The target is cobalt-precorrin 5A hydrolase from an unclassified Pseudomonas.

Target sequence: MIVIGIGCRRHCVVGALRELLALALVQCPGQVPRGLASHRLKANEPALLALADELRLPLFTYDSPALAHLHPRLTHHSAITLERTGCAGVAESAALAHCEYLTGQPALLRVARIANGQATLAIAQGTP

Starting nanobody, numbered sequentially: DVQLVESGGGLVQAGGSLRVSCAASGRTSSIYGSGWFRQAPGKEREFVAAINFYDGKTYYADSVKGRFTISRDSAKNTVYLQMNSLKPEDTAVYYCAASRTYYSGGMTSPSDANYWGQGTQVTVSS

Predicted complex (target, then binder):
Amino acid sequence: MIVIGIGCRRHCVVGALRELLALALVQCPGQVPRGLASHRLKANEPALLALADELRLPLFTYDSPALAHLHPRLTHHSAITLERTGCAGVAESAALAHCEYLTGQPALLRVARIANGQATLAIAQGTP
Amino acid sequence: DVQLVESGGGLVQAGGSLRVSCAASGRTSSIYGSGWFRQAPGKEREFVAAINFYDGKTYYADSVKGRFTISRDSAKNTVYLQMNSLKPEDTAVYYCAASRTYYSGGMTSPSDANYWGQGTQVTVSS
């Protein structure tokens, strides 16, 4: 099972999210998405809500204290993101946090952070 | 869409108890959490209690911990706030709120809510 983690700019368009998701899912054959995860600051971002509706998946959000302990496990660290949110990498940390919440076990980054001009995306996979 | 209707408000003496209810109707399957906020005259709307529908976790403002209990009857799509040991400072309009998004720390800010009820008055006399 997998969790899709997403970070994005304000006013990101849903097409930017679909683009990244399509690229990432090619790397996850036979895996079932269980939800979208992001930072609590993105809980009402229209593109994220639209993607969640389109996929029929719930959106889960995590505040910075809930993500802070994942910082050492990230493959990419953003000083700008850290300043704005208190989290150095929203896509990767939210995916890991939610996958571990669902399974109660450590998760792996199946797809490390990918990005375009509007958004970032990562995929965490739960252990078998 | 989703409609929220509060009930159960009223006048109660200090030290007394009161239970308010919030019934949800419409597309209720898209709600992942609910809660209560309150607003006294001249004050901003403040967090009281929240319940997460996904895992059943509850969250309380410090001013009500140990006195108020939030609970849910999923069969009736209704959320309750049991208010015990009421104080005059608890006097306010109590608003039910709901969110279509899960929040790991609870729906503790008015901006977290997507849906609001019209409010029910709770008055605690000294």

All structures and outcomes here are computed predictions, not laboratory measurements.

## Variant 1: Arg100Tyr

Arg100Tyr, in the binder's CDR3 loop, scored below the starting design, which remained the incumbent, the best so far. The substitution exchanged a positive charge for an aromatic ring, but neither design was placed reliably on the target, so contacts could not explain the decrease.

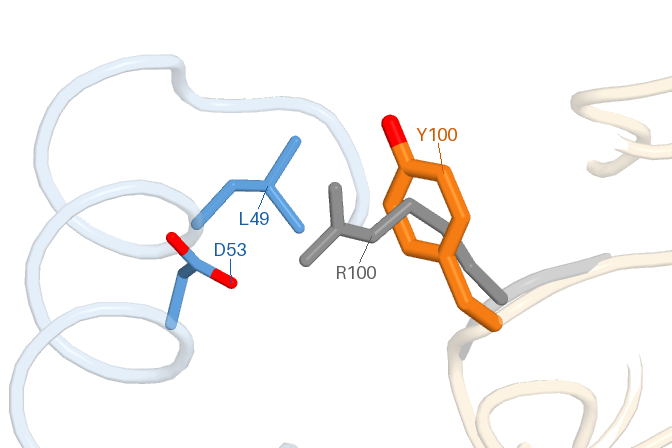
Arg100Tyr near target Leu49 and Asp53, with the old side chain gray, the new one orange and target residues blue. These views use one predicted model apiece and draw its polar contacts as dashes; the text follows the consensus of the predictions, so the two can differ.

## Variant 2: Asp55Ala and Tyr102Arg

Predicted affinity decreased with Asp55Ala in CDR2 and Tyr102Arg in CDR3. Both made the binder more positive, but its position stayed uncertain, leaving the cause unknown.

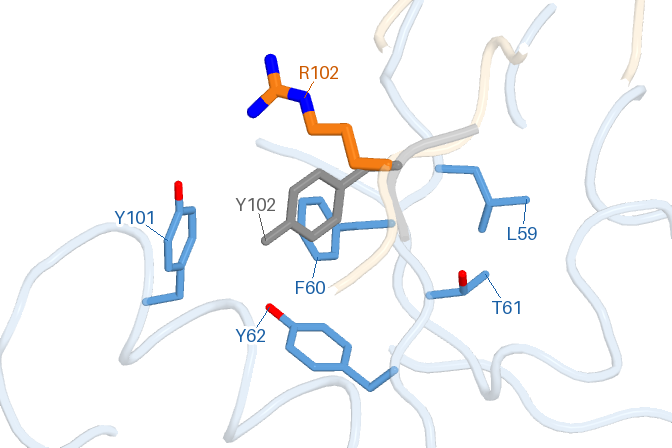
Tyr102Arg beside target Leu59 through Tyr62.

## Variant 3: Tyr103Leu

Tyr103Leu in CDR3 scored above the start and became the incumbent. A well-defined complex now emerged, with binder Leu103 against target Arg40. Arginine has a hydrocarbon stem beneath its charged tip, and leucine may have fitted there more easily than a broad ring.

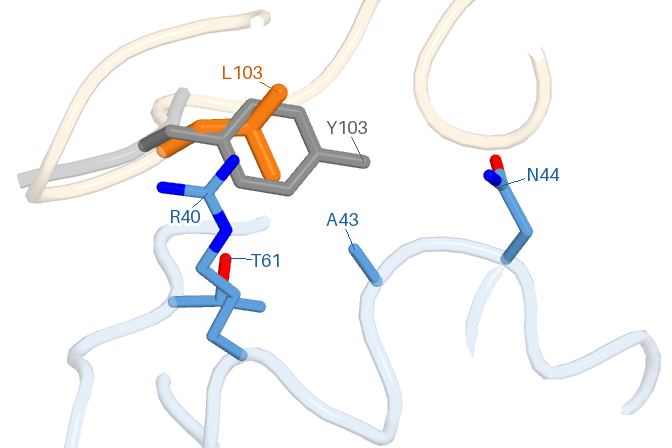
Tyr103Leu with target Arg40, Ala43 and Asn44.

## Variant 4: Tyr32Met and Thr101Val

Together, Tyr32Met in CDR1 and Thr101Val in CDR3 increased predicted affinity greatly, and both were kept. Binder Tyr32 had touched target Pro58 and Phe60, whereas methionine touched only Phe60. Binder Val101 stayed against target Ala43 and Leu59, giving up threonine's contact with Thr61 and its hydrogen bond to the Ala43 backbone.

These lost contacts did not explain the gain. Valine resembles threonine with a methyl in place of the hydroxyl, which may have suited this nonpolar patch, but neither substitution was tested alone on the incumbent.

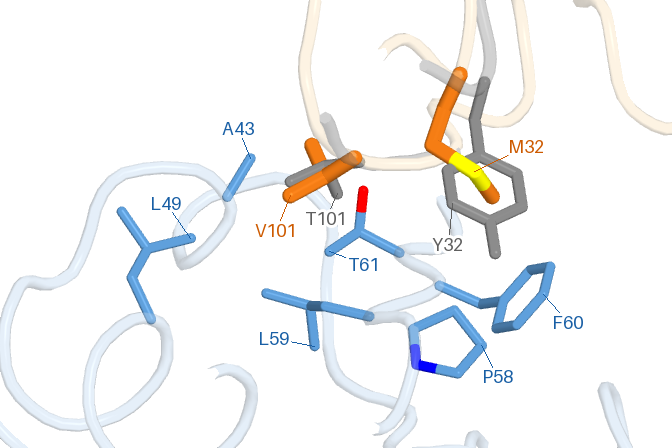
Thr101Val and Tyr32Met with target Ala43, Pro58, Leu59 and Phe60.

## Variant 5: Tyr54Ile

With Tyr54Ile in CDR2, the design scored below the incumbent. The binder's ring had rested on target Phe60, Tyr101 and Leu102. Isoleucine reached only Tyr101, and binder Asp55 lost its hydrogen bond to that residue. A smaller, branched side chain apparently covered this hydrophobic surface less well.

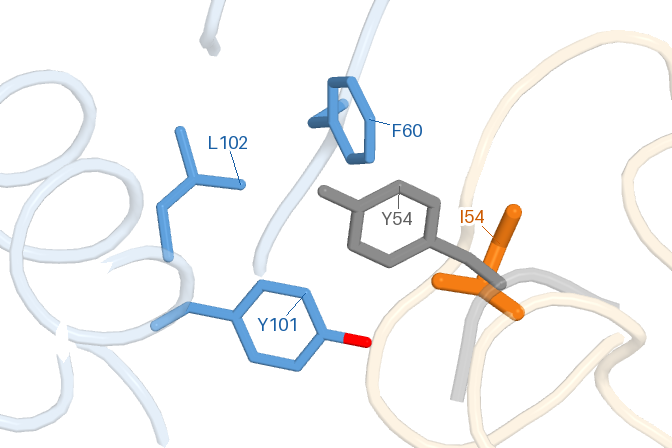
Tyr54Ile with target Phe60, Tyr101 and Leu102.

## Variant 6: Tyr54Met and Val101Leu

Pairing Tyr54Met with Val101Leu decreased predicted affinity sharply. No dependable binding geometry remained. Methionine removed the ring beside target Phe60, and the longer leucine may have crowded target Ala43 and Leu59, but their effects could not be separated.

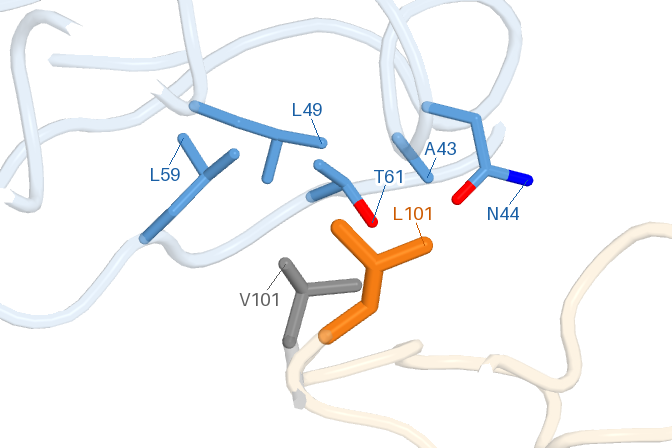
Val101Leu, overlaid on the incumbent's pose, near target Ala43, Leu59 and Thr61.

## Variant 7: Val101Thr and Leu103Tyr

The reversions Val101Thr and Leu103Tyr scored far below the incumbent. Binder Thr101 touched target Leu59 and Thr61 but no longer Ala43, which binder Tyr103 now contacted along with Arg40. Binder Ser104 lost hydrogen bonds to target Arg40 and Asp63, suggesting a shifted loop. Met32, the only remaining change from the start, was not enough to sustain the earlier gains.

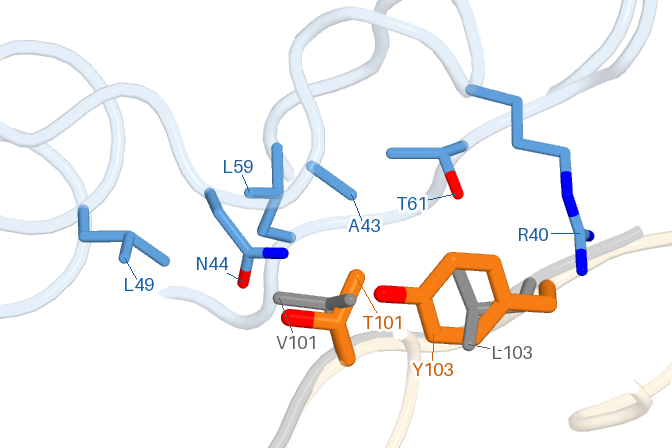
Val101Thr and Leu103Tyr with target Arg40, Ala43, Leu59 and Thr61.

## Variant 8: Tyr54Val

Tyr54Val decreased predicted affinity. Valine kept contact with target Phe60 and Tyr101 but missed Leu102, and the hydrogen bond from binder Asp55 to target Tyr101 disappeared again. As with isoleucine, removing the ring seemed to cost both packing and a neighbor's interaction.

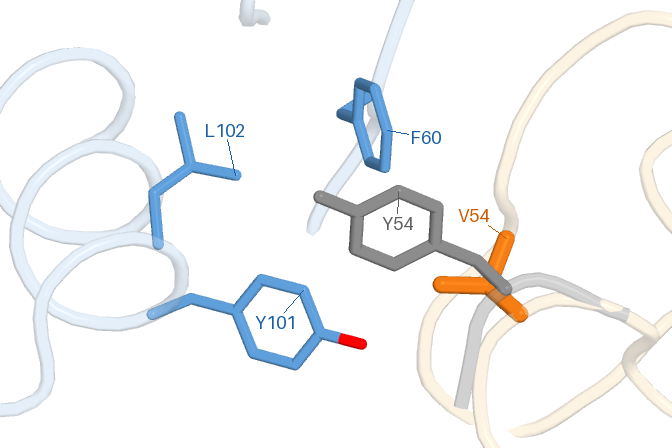
Tyr54Val with target Phe60, Tyr101 and Leu102.

## Variant 9: Tyr54Leu and Tyr102Val

The variant carrying Tyr54Leu and Tyr102Val scored far below the incumbent and could not be placed with confidence. Binder Tyr102 had formed backbone hydrogen bonds with target Leu59 and Thr61, as neighboring β-strands do, while packing against Phe60 and Tyr62. Valine can make the same backbone bonds, so losing one or both rings around target Phe60 was a plausible cause.

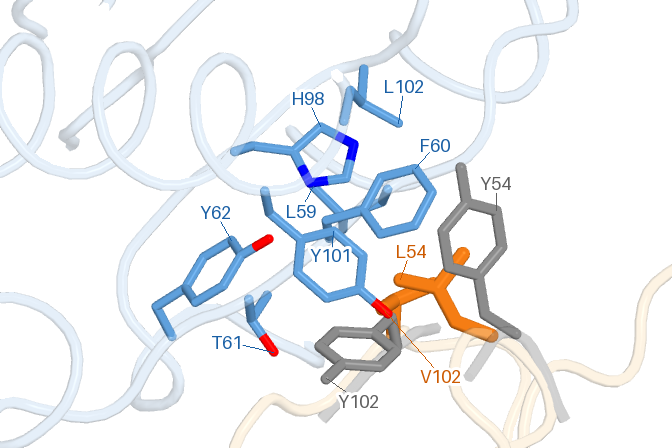
Tyr102Val and Tyr54Leu, overlaid on the incumbent's pose, near target Phe60, Tyr62 and Tyr101.

## Variant 10: Ser104Tyr and Gly106Leu

Ser104Tyr and Gly106Leu, both in CDR3, brought a large decrease in predicted affinity and left no reliable complex. Binder Ser104 had paired its backbone with target Thr61, touched Tyr62, and hydrogen-bonded to Arg40 and Asp63. The backbone of binder Gly106 had also bonded to Arg40. This closely fitted stretch probably lacked room for one or both bulky replacements.

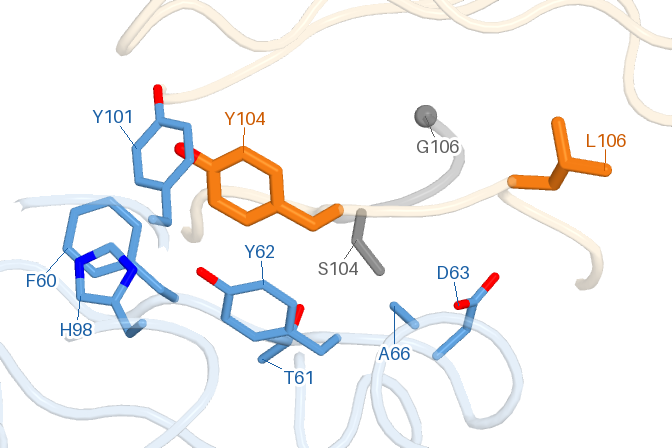
Ser104Tyr and Gly106Leu with target Thr61, Tyr62 and Asp63.

## Variant 11: Ser104Pro and Gly105Ser

Predicted affinity decreased steeply with Ser104Pro and Gly105Ser, and the binder's placement became uncertain. Binder Gly105 had only grazed target Arg40 and Asp63. Proline lacks both the backbone NH and the hydroxyl that serine offered to target Thr61 and Asp63, making it a chemical suspect, although this pair did not isolate it.

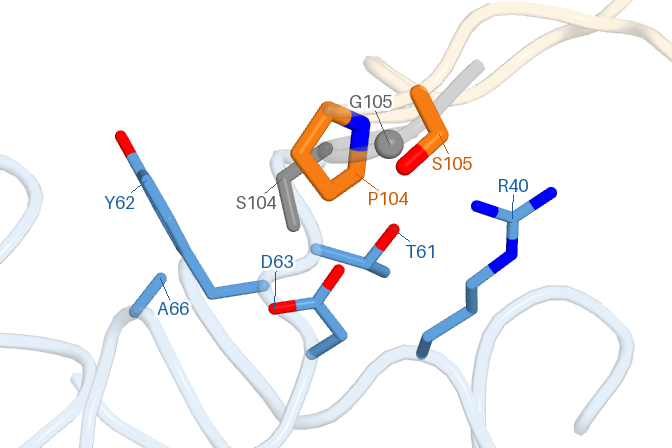
Ser104Pro and Gly105Ser with target Arg40, Thr61 and Asp63.

## Variant 12: Tyr54Phe and Asn114Tyr

Tyr54Phe, combined with Asn114Tyr in CDR3, scored above the incumbent and replaced it. Phenylalanine preserved the contacts with target Phe60, Tyr101 and Leu102, suggesting that the hydroxyl was dispensable. Binder position 114 traded a hydrogen bond to target Asn44 for packing against Leu49.

Binder Met32 also reached target Pro58, and the backbone of binder Ala113 bonded to Asn44, while binder Tyr102 lost touch with target Tyr62. Broader hydrophobic coverage may have helped, though neither substitution could be credited alone.

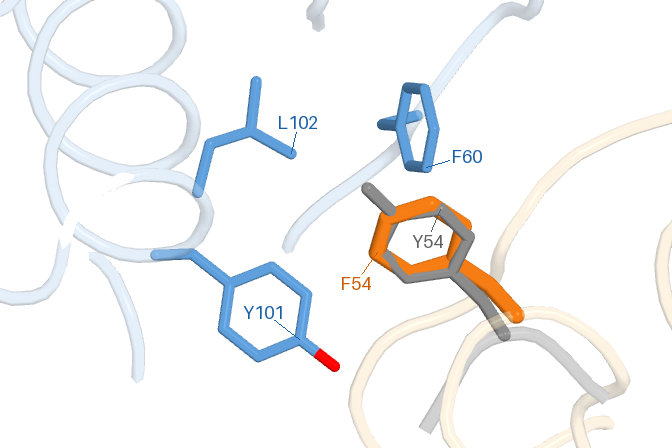
Tyr54Phe with target Phe60, Tyr101 and Leu102.

## Variant 13: Gly105Ser

Gly105Ser alone left predicted affinity essentially unchanged and was not kept. The new serine hydrogen-bonded to target Asp63, and binder Tyr102 regained target Tyr62, but binder Ser104 lost its backbone bond to target Arg40. These changes may have canceled out. The tolerance for Ser105 also pointed toward proline as the problem in variant 11.

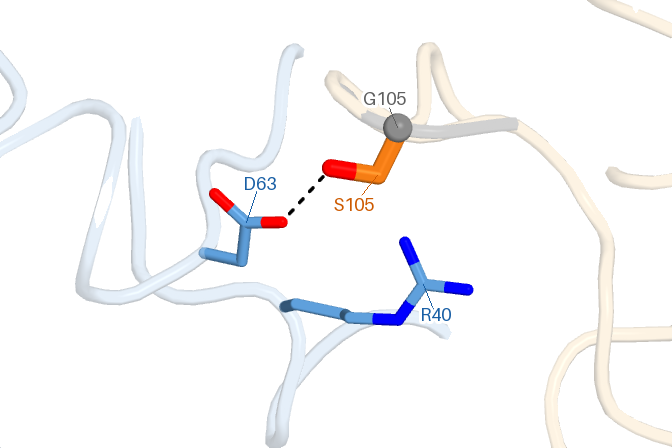
Gly105Ser with target Arg40 and Asp63.

## Variant 14: Tyr102Phe and Ser104Pro

Tyr102Phe with Ser104Pro scored far below the incumbent. Binder Phe102 retained the backbone pairing and the contact with target Phe60, and added target Tyr101. Binder Pro104 still touched target Tyr62 but made none of serine's hydrogen bonds to Arg40, Thr61 or Asp63. Proline again looked the likelier cause, though it was never tested alone.

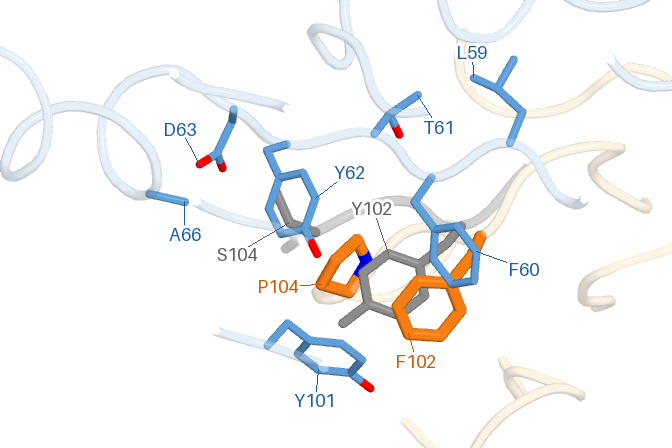
Tyr102Phe and Ser104Pro beside target Leu59 through Asp63.

## Variant 15: Arg100Tyr and Val101Lys

A large decrease in predicted affinity followed Arg100Tyr and Val101Lys, with no trustworthy pose remaining. Binder Arg100 had lain against target Leu49 and formed a salt bridge with Asp53, which neutral tyrosine cannot do. Lysine introduced a long, charged side chain where valine had fitted among target Ala43, Leu59 and Thr61. Either change could have disrupted the interface.

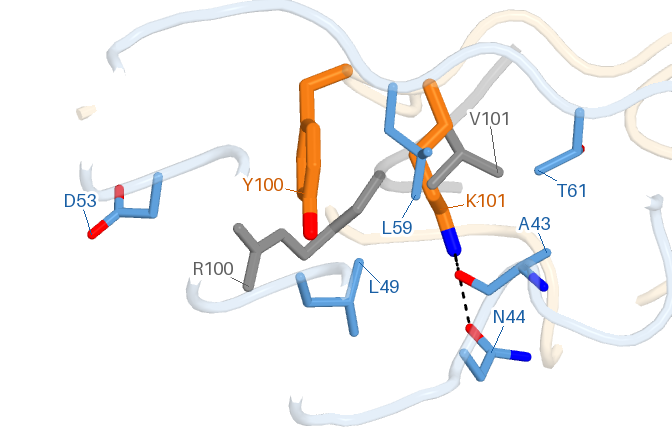
Val101Lys and Arg100Tyr with target Ala43, Leu49, Asp53 and Leu59.

## Variant 16: Ser104Asn and Gly105Ser

Predicted affinity increased with Ser104Asn and Gly105Ser, and both were carried forward. Binder Asn104 kept the interactions with target Thr61, Tyr62 and Asp63 but lost the backbone bond to Arg40. Binder Ser105 bonded to Asp63, binder Thr108 bonded to Arg40, and binder Tyr102 recovered target Tyr62.

Since Gly105Ser alone had been neutral, asparagine appeared to make the difference, at least alongside Ser105. Its longer polar side chain may have let the loop settle differently while still engaging Asp63.

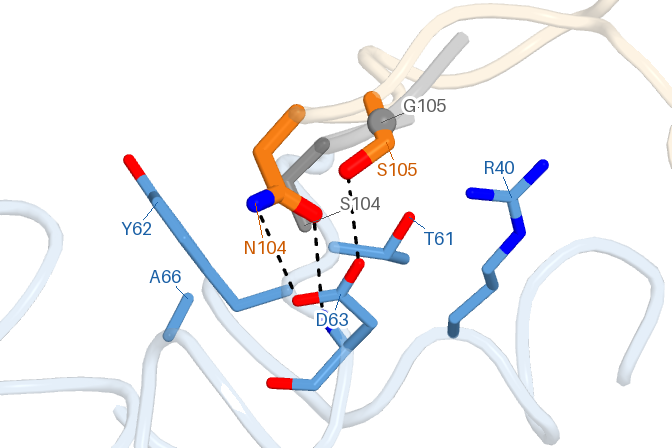
Ser104Asn and Gly105Ser with target Arg40, Thr61, Tyr62 and Asp63.

## Variant 17: Ser105His and Gly106Tyr

Ser105His and Gly106Tyr together scored far below the incumbent. Histidine lost the bond to target Asp63 and found no lasting partner, while tyrosine merely brushed target Arg40, to which glycine's backbone had bonded. Binder Met32 left target Pro58 and Phe60, and binder Tyr102 gained Pro58 but lost a hydrogen bond to target Thr61. The added bulk seemed to disturb the interface well beyond these positions.

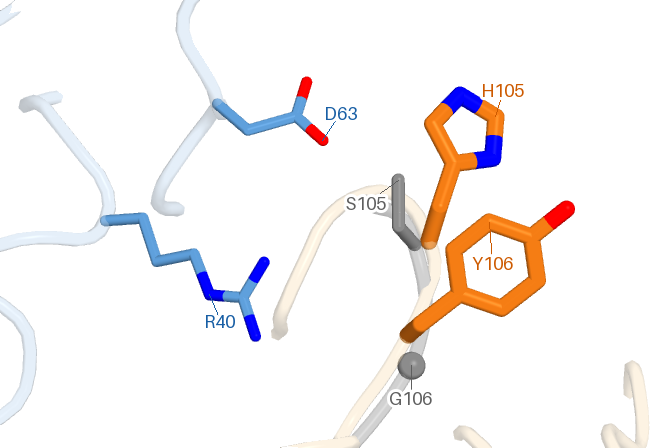
Ser105His and Gly106Tyr with target Arg40 and Asp63.

## The resulting design

Variant 16 was the best overall, scoring far above the start with a confidently predicted interface. It carried Tyr32Met, Tyr54Phe, Thr101Val, Tyr103Leu, Ser104Asn, Gly105Ser and Asn114Tyr.

Final sequence: DVQLVESGGGLVQAGGSLRVSCAASGRTSSIMGSGWFRQAPGKEREFVAAINFFDGKTYYADSVKGRFTISRDSAKNTVYLQMNSLKPEDTAVYYCAASRVYLNSGMTSPSDAYYWGQGTQVTVSS

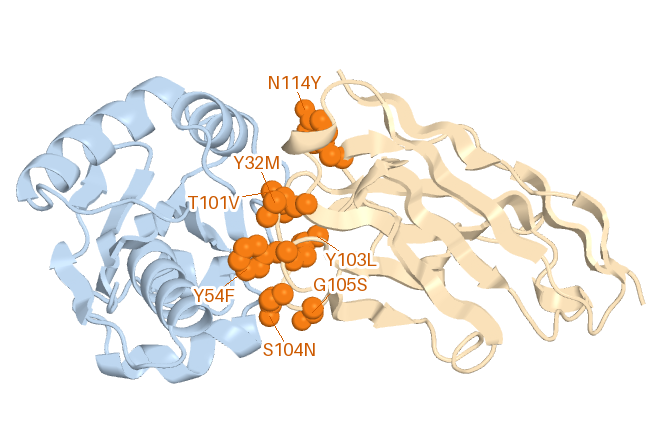
The final complex, with the target pale blue, the binder pale orange and side chains that differ from the start as orange spheres.

The predictions favored a CDR3 that paired its backbone, at positions 102 and 104, with the target strand containing Leu59 and Thr61. Around target Phe60 they favored hydrophobic cover from binder Met32 and aromatic rings at 54 and 102. Compact, nonpolar binder Val101 suited target Ala43 and Leu59, while binder Leu103 lay against target Arg40 and binder Tyr114 against target Asn44 and Leu49.

Polar contacts completed the favored interface: binder Asn104 and Ser105 engaged target Asp63, and binder Asp55 bonded to target Tyr101. Salt bridges joined binder Arg27 and Arg100 to target Asp53, and binder Asp112 to target Arg40, although positions 27 and 112 were never varied.

On the binder, the predictions disfavored aliphatic residues at 54 and tyrosine at 100 or 103. On evidence from paired substitutions only, they also argued against leucine or lysine at 101, arginine or valine at 102, proline at 104, and bulky side chains from 104 through 106.